# Reshaping a minibinder against a DUF3024 domain-containing protein

Target, a DUF3024 domain-containing protein: MAPWVYDPQSGGVKIPPRIFDEICKKAEIFASSRAWYPKTQLKLRFKSQFCYVDTFEEGDLRLMPLCRLRHFNQERWSFAVFTYGNERYEPCWFPDGKSEGTLEAALEVCEQFIV

Starting minibinder, 94 residues: MSERERRIRKIAEEAVKYAAEVMRERRGIELSEEAKRLIKEFAEELLEEPESKEAFRKFYRRVEAVLKGEGLGDKLVNIVVRAVLKKGYKLLGQ

Backbone model:
């Protein structure tokens, strides 16, 4: 309910490169079931414990930042939504009030910002 | 008025129309005519200096003030801003 809650998330586990494709497949499967797909698509980038998710449409010259996922293991992620007001990723809670959940659950919260 | 200014005004109008459509269709919220008019003016100023961080921060603060004055929270402000930026920058780049 309050995606802009101050909660300095920390930690996480480096995402092993060997699972990048698996994470991308999970994100693509999730996206393929959503009303905004295929007009809007997700692009993932990996850096240490983070997976950055941007959105784009065919013909767009720029990606729009959506969220940053923080990896603990394949079943445990936290996330932050990019906000233009602070020009940063703001930590978010899952709907059940927990700070960690599945990758798909995080994307489901973030999809409300896909315009 | 210059051709560039006329183009920017048209782009800003289209961007606000898009944001209003997003809010209506996806959130069930009708932006007031005054809010749409003001946001269009703010978008015009932003699109004159599309790479200026100062122009963007001014745009965001002004849009935020208008929308919060109409009872919208931070989440909805961010959605409106995203919609205006997406459409505005896309059209500006054409």
């Amino acid at each position: 309910m309050a995606p802009w809650v101050y909660d300095p998330q920390s930690g996480g586990v480096k995402i092993p490169p060997r699972i990048f494709d698996e994470i991308c497949k999970k994100a693509e499967i999730f996206a393929s079931s959503r009303a905004w797909y295929p007009k809007t698509q997700l692009k993932l980038r990996f850096k240490s414990q983070f997976c950055y998710v941007d959105t784009f449409e065919e013909g767009d010259l720029r990606l729009m930042p959506l969220c940053r996922l923080r990896h603990f293991n394949q079943e445990r992620w936290s996330f932050a939504v990019f906000t233009y007001g602070n020009e940063r990723y703001e930590p978010c809670w899952f709907p059940d009030g927990k700070s960690e959940g599945t990758l798909e659950a995080a994307l489901e919260v973030c999809e409300q910002f896909i315009v | 008025m210059s051709e560039r200014e006329r183009r920017i005004r048209k782009i800003a109008e289209e961007a606000v129309k898009y944001a209003a459509e997003v809010m209506r269709e996806r959130r069930g919220i009708e932006l007031s005519e005054e809010a749409k008019r003001l946001i269009k003016e703010f978008a015009e100023e932003l699109l004159e200096e599309p790479e200026s961080k100062e122009a963007f921060r001014k745009f965001y603060r002004r849009v935020e003030a208008v929308l919060k004055g109409e009872g919208l929270g931070d989440k909805l402000v961010n959605i409106v801003v995203r919609a205006v930026l997406k459409k505005g920058y896309k059209l500006l780049g054409q």

The site comprised the target's C-terminal tail, Q112 to V115, a patch around M64 and Y84, and a charged loop bearing E57, D60 and R62. Binder helix 4 spanned all three, with helix 1 beside the tail and helix 3 beside target Y84.

All structures and outcomes here were computed rather than measured, with each mutation judged by how a predictive model rated the interface. Each round mutated the incumbent, the best binder so far.

## Around the target's C-terminal tail

Round 1 tried K86Y, which came out far behind in the prediction. This helix 4 lysine had lain against target M64, formed a salt bridge with E57 and hydrogen-bonded to the backbone of V115. With tyrosine, the binder could not be placed reliably, suggesting that a flexible, positive side chain suited the space between an acidic residue and the chain's end.

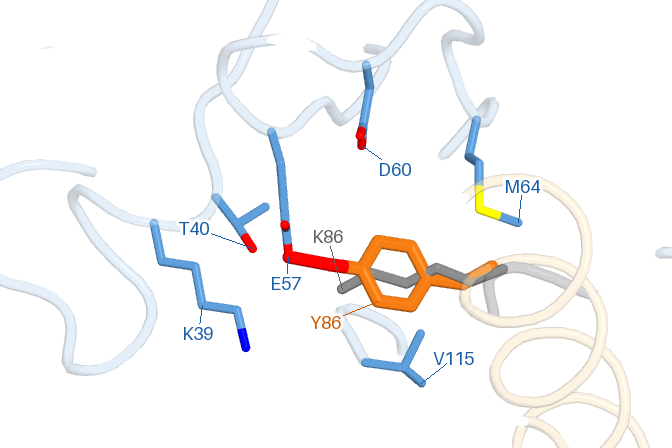
K86Y is shown with the old side chain gray, the new one orange and target residues, including E57, M64 and V115, blue. Dashes in these pictures mark polar contacts in a single prediction; the text goes by what most predictions agree on, which may be fewer bonds.

Round 2 tried R27Y, which was expected to help and became the incumbent. On helix 1, arginine's hydrogen bond to the target's Q112 backbone gave way to a glancing touch from tyrosine, and binder R82 lost contact with target V115. These contacts did not explain the gain.

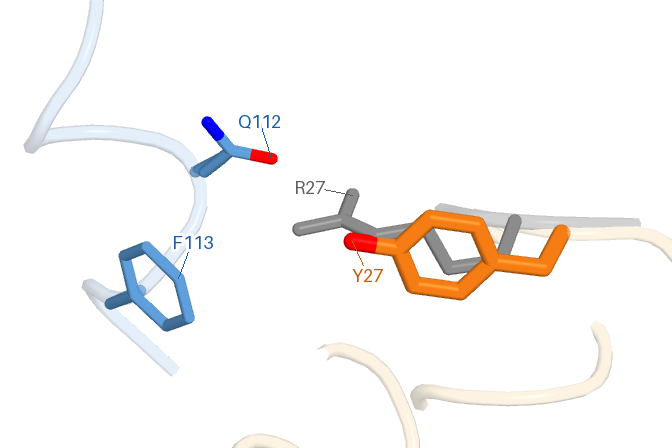
R27Y is shown beside target Q112 and F113.

In round 3, K75E+R82N+K86E fell far behind in the prediction. On helix 4, K75 had contacted target Q112 and F113, R82 had bonded to the target backbone at P65 and F82, and K86 had paired with target E57. No dependable arrangement emerged for the variant. Glutamate at 86 may have been repelled by target E57, but the round did not separate the mutations.

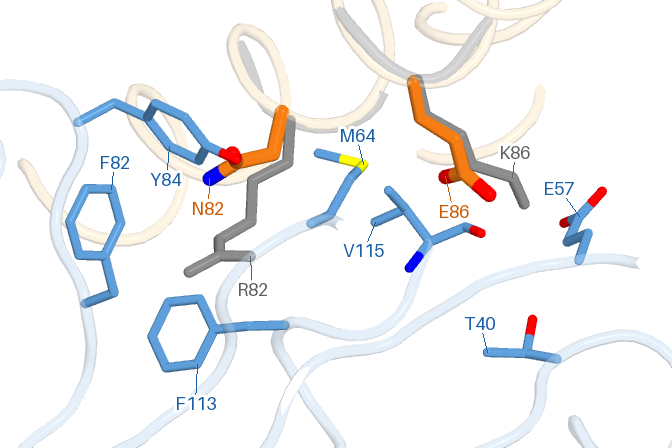
R82N+K86E is laid onto the earlier design's pose, near target E57, M64, F82 and V115.

Round 4 brought L38E+K75Y+V77I, which came out ahead in the prediction, and all three were kept. Y75 gave up lysine's hydrogen bond to target Q112 and rested against both Q112 and F113, plausibly a good setting for an aromatic ring. Binder I79 also reached target V115, while R82 left target M64. Positions 38, on helix 2, and 77, on helix 4, had no lasting target contact before or after, though they may have contributed through the fold.

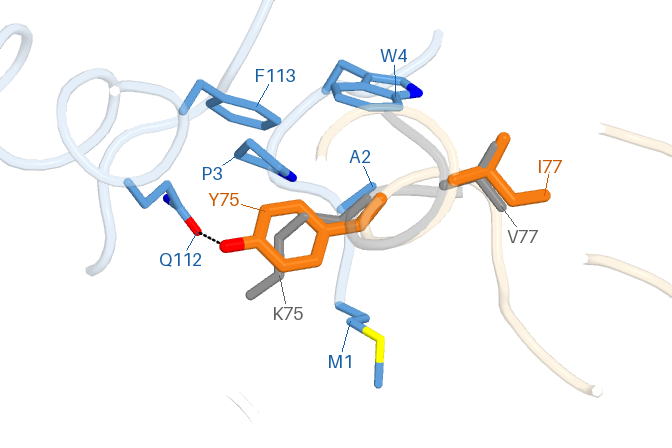
K75Y+V77I is shown with target W4, Q112 and F113.

## The patch around target Y84 and its flanks

Round 5, A83M+L85E+Y89E, was expected to hurt greatly. These helix 4 positions had touched target V115, Y84 and R62, respectively, and the variant's placement became uncertain. Crowding by methionine or a charge against the target's aromatic ring could have been responsible.

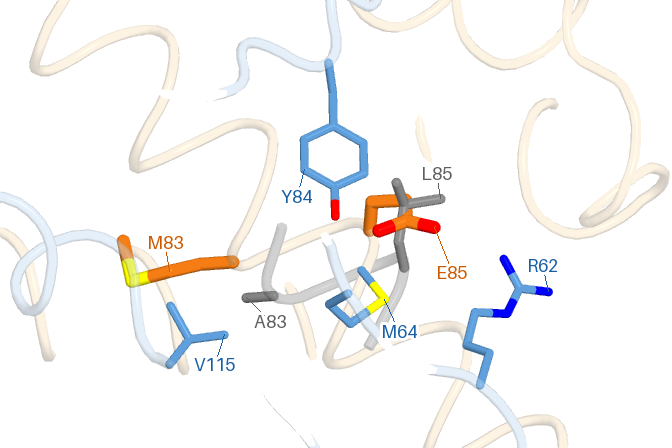
A83M+L85E is shown among target R62, M64, Y84 and V115.

The prediction put round 6, Y60T+A83L, far behind. On helix 3, threonine still touched target Y84 but lacked tyrosine's reach to G85. L83 stayed against target V115, yet binder R26 lost its contacts with target I114 and V115, and binder E51 lost its salt bridge to target R62. Either the missing ring or extra bulk beside the tail may have shifted the fit.

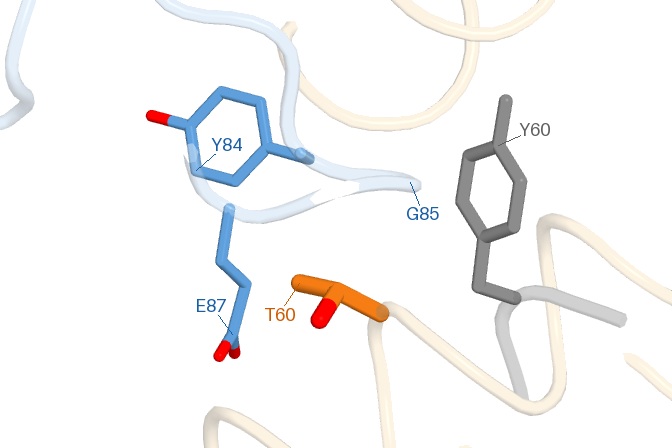
Y60T is shown with target Y84, G85 and E87.

Round 7 made R82N alone and came out far behind in the prediction. Arginine had stretched past target Y84 and F113 to hydrogen-bond with the backbone of P65 and F82. Short, polar asparagine probably offered neither that reach nor that packing surface, and the complex could no longer be modelled with confidence.

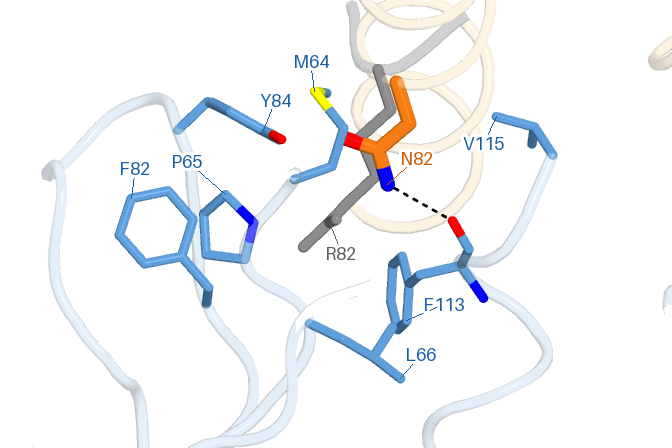
R82N is shown among target P65, F82, Y84 and F113.

V22L+E51K, in round 8, was expected to hurt. Leucine on helix 1 made fuller contact with target V115 than valine had, although binder R26 lost its own contact there. In a binder loop, K51 gave up glutamate's salt bridge to target R62, a charge reversal that may have outweighed any better packing.

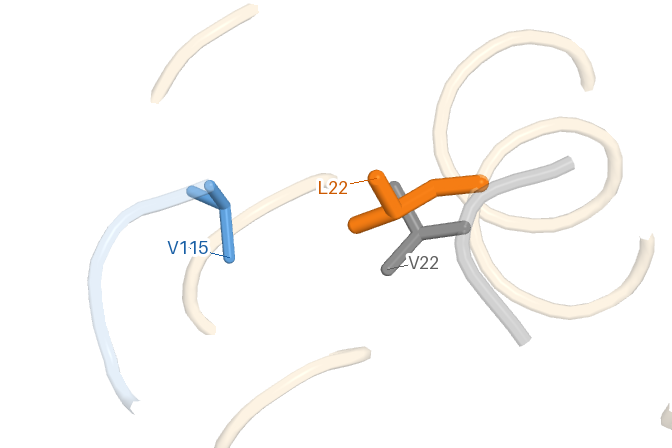
V22L is shown next to target V115.

Round 9 combined F56Y+R82I and drew about level in the prediction, so the incumbent stayed. I82 lacked arginine's backbone bonds but nestled against target Y84, F113 and V115. On helix 3, Y56 exchanged packing against target Y84 for a hydrogen bond to its backbone. A hydrophobic residue at 82 seemed more tolerable than asparagine, though Y56 may have offset a cost.

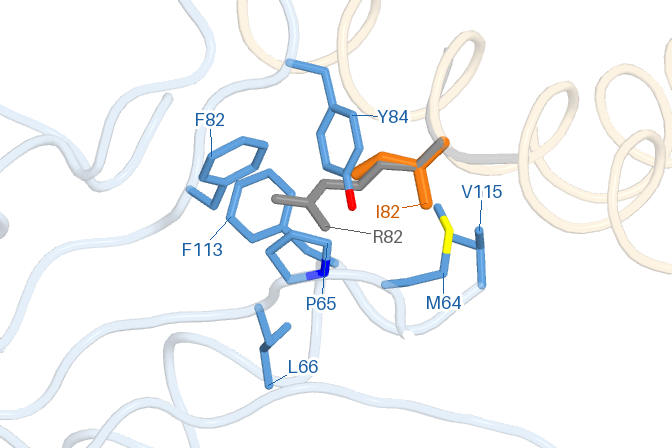
R82I is shown among target Y84, F113 and V115.

With L85M, round 10 came out behind in the prediction. Both side chains leaned on target Y84 from helix 4, so the direct contact explained little. Methionine's greater flexibility may have made it costlier to hold in place.

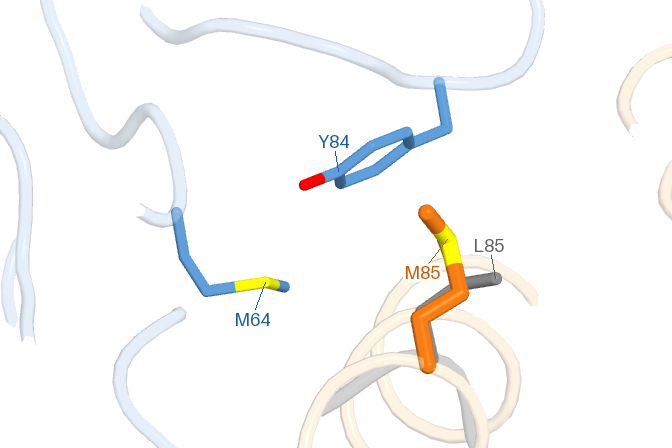
L85M is shown beside target M64 and Y84.

Round 11 introduced D74R, which was expected to hurt. The helix 4 aspartate had made no persistent target contact, whereas arginine formed a salt bridge with target E90. That new pairing left the setback unexplained, although exposed salt bridges often add little because water competes for both charges.

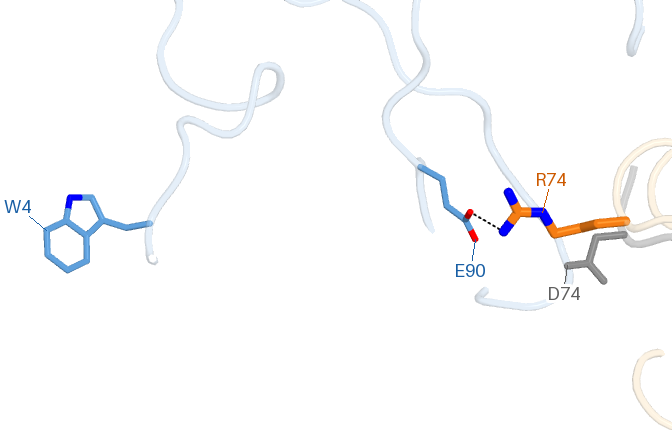
D74R is shown with target W4 and E90.

## From the charged loop to the tail

Round 12 applied K86Y to the current incumbent, and it landed far behind in the prediction. Tyrosine touched and hydrogen-bonded to target E57, but lysine's salt bridge and its contacts with target M64 and V115 were gone. A neutral hydrogen bond apparently could not replace a charged link between loop and tail.

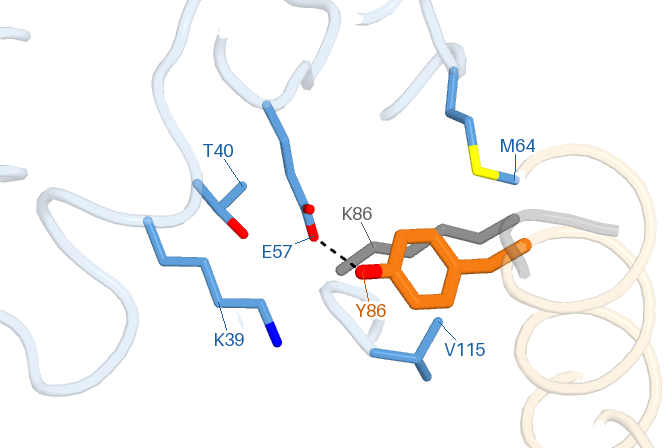
K86Y is shown among target K39, E57, M64 and V115.

In round 13, R82I+L85I came out behind in the prediction. I82 again traded backbone bonds for contact with target V115, while I85 touched target M64 as well as Y84. Binder V81 and A83 lost their contacts, as they had in round 9. The poorer result here could have reflected the branching of I85, the absence of Y56, or both.

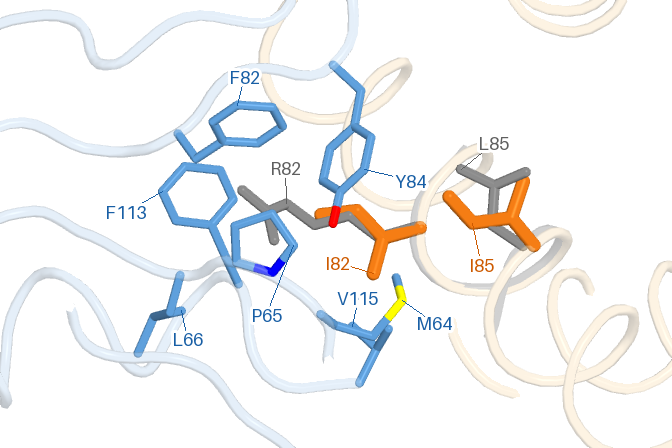
R82I+L85I is shown with target M64, Y84, F113 and V115.

Round 14, R26H+Y60F+K90N, was expected to hurt badly. On helix 1, R26 had bonded to the target backbone at Q112 and I114 and touched V115, none of which histidine maintained. On helix 4, N90 replaced salt bridges to target E57 and D60 with hydrogen bonds to D60 and the E58 backbone. F60 preserved tyrosine's contacts, making the other two mutations the likelier causes.

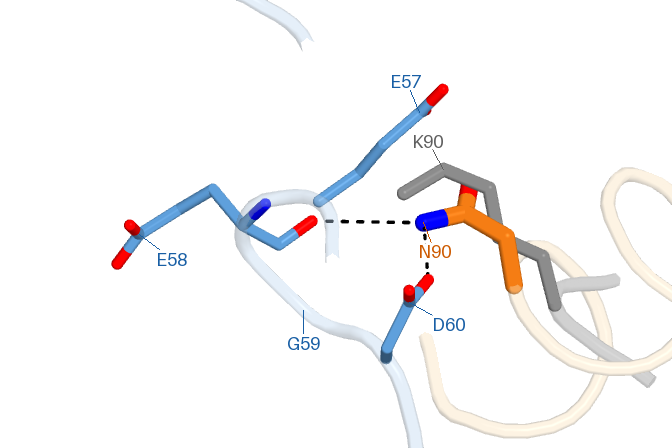
K90N is shown beside target E57, E58, G59 and D60.

Y27H left round 15 far behind in the prediction. Tyrosine had only grazed target Q112, and histidine made no stable contact. Binder R26 and I79 both lost touch with target V115, so the larger ring may have helped position its neighbours against the tail.

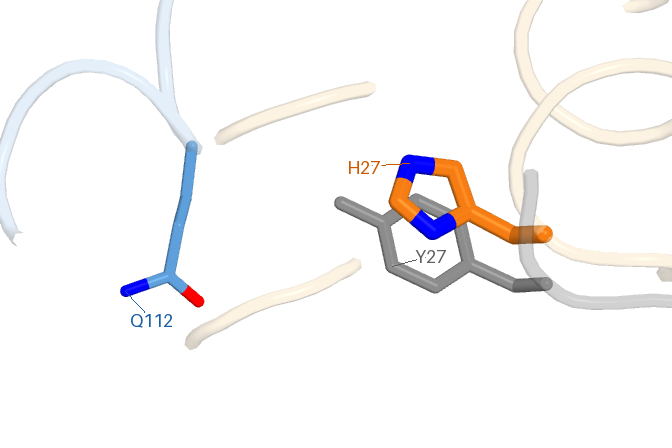
Y27H is shown near target Q112.

Round 16 tested R26F, which was expected to hurt severely. Phenylalanine kept neither arginine's bonds to the backbone of target Q112 and I114 nor its contact with V115. Like histidine earlier, the ring failed to engage the tail, suggesting a need for a long hydrogen-bond donor.

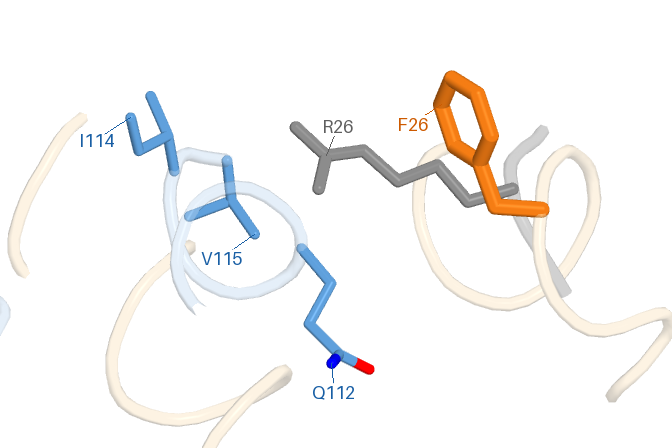
R26F is shown with target Q112, I114 and V115.

## The backbone at target Y84 and G85

In round 17, N78E+V84I came out ahead in the prediction, and both helix 4 mutations were carried forward. N78 had only brushed the target, whereas the longer glutamate lay against target T83, Y84 and F113 and hydrogen-bonded to the backbone of Y84 and G85. Backbone NH groups in a loop are natural partners for a carboxylate. Binder position 84 made no sustained target contact with either side chain, so E78 was the likelier contributor, though it was not tested alone.

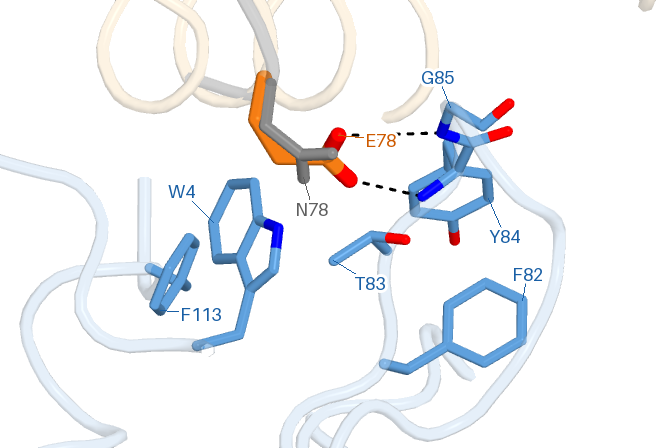
N78E is shown among target T83, Y84, G85 and F113.

Round 18 made Y60F alone, which was expected to make little difference and was not kept. Phenylalanine covered target Y84 and G85 as tyrosine had, implying that the ring mattered more than its hydroxyl at this helix 3 position.

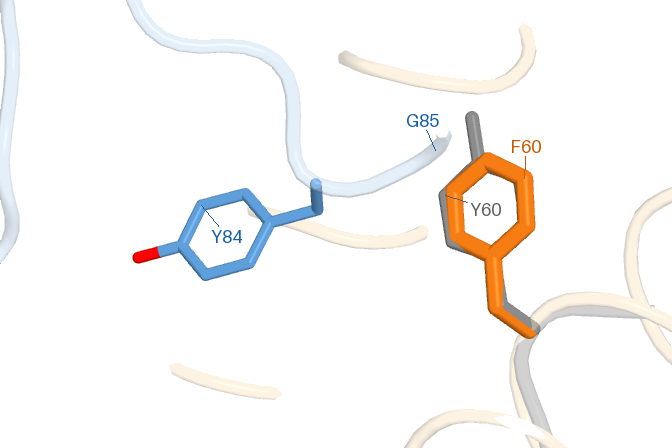
Y60F is shown beside target Y84 and G85.

## The whole interface

The best design carried R27Y+L38E+K75Y+V77I+N78E+V84I and came out far ahead of the start in the prediction, with a confidently modelled interface.

Final sequence: MSERERRIRKIAEEAVKYAAEVMRERYGIELSEEAKREIKEFAEELLEEPESKEAFRKFYRRVEAVLKGEGLGDYLIEIVVRAILKKGYKLLGQ

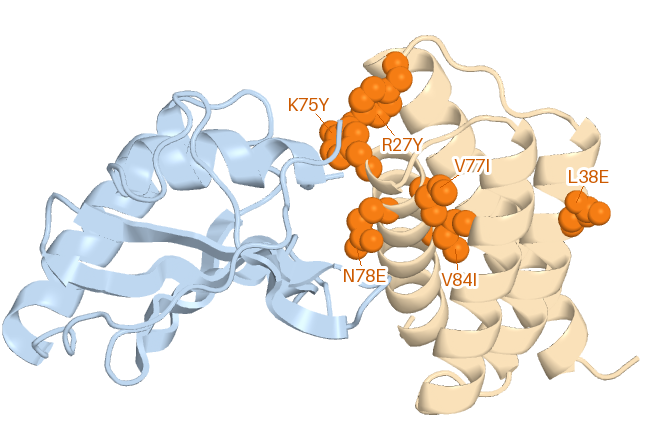
The final complex is shown with the target pale blue, the binder pale orange and the mutated side chains as orange spheres.

The predictions favored a binder whose helix 4 carried the interface, with long, charged side chains reaching the target's backbone. K86 linked target E57 to V115, R82 reached target P65 and F82, and E78 met target Y84 and G85. From helix 1, R26 held the tail. Around these, the preferred design had tyrosines at binder positions 27 and 75, an aromatic ring at 60, leucine at 85 and a small alanine at 83, with E51 and K90 complementing the target's charged loop. Support for positions 51, 75, 78, 83 and 90 came only from combined mutations.

The predictions disfavored tyrosine at binder position 86, asparagine at 82, phenylalanine at 26 and histidine at 27, and less strongly methionine at 85 and arginine at 74. Isoleucine at 82 broke even only alongside F56Y. Combinations that enlarged A83 or reversed a charge facing the target's charged loop also fell behind.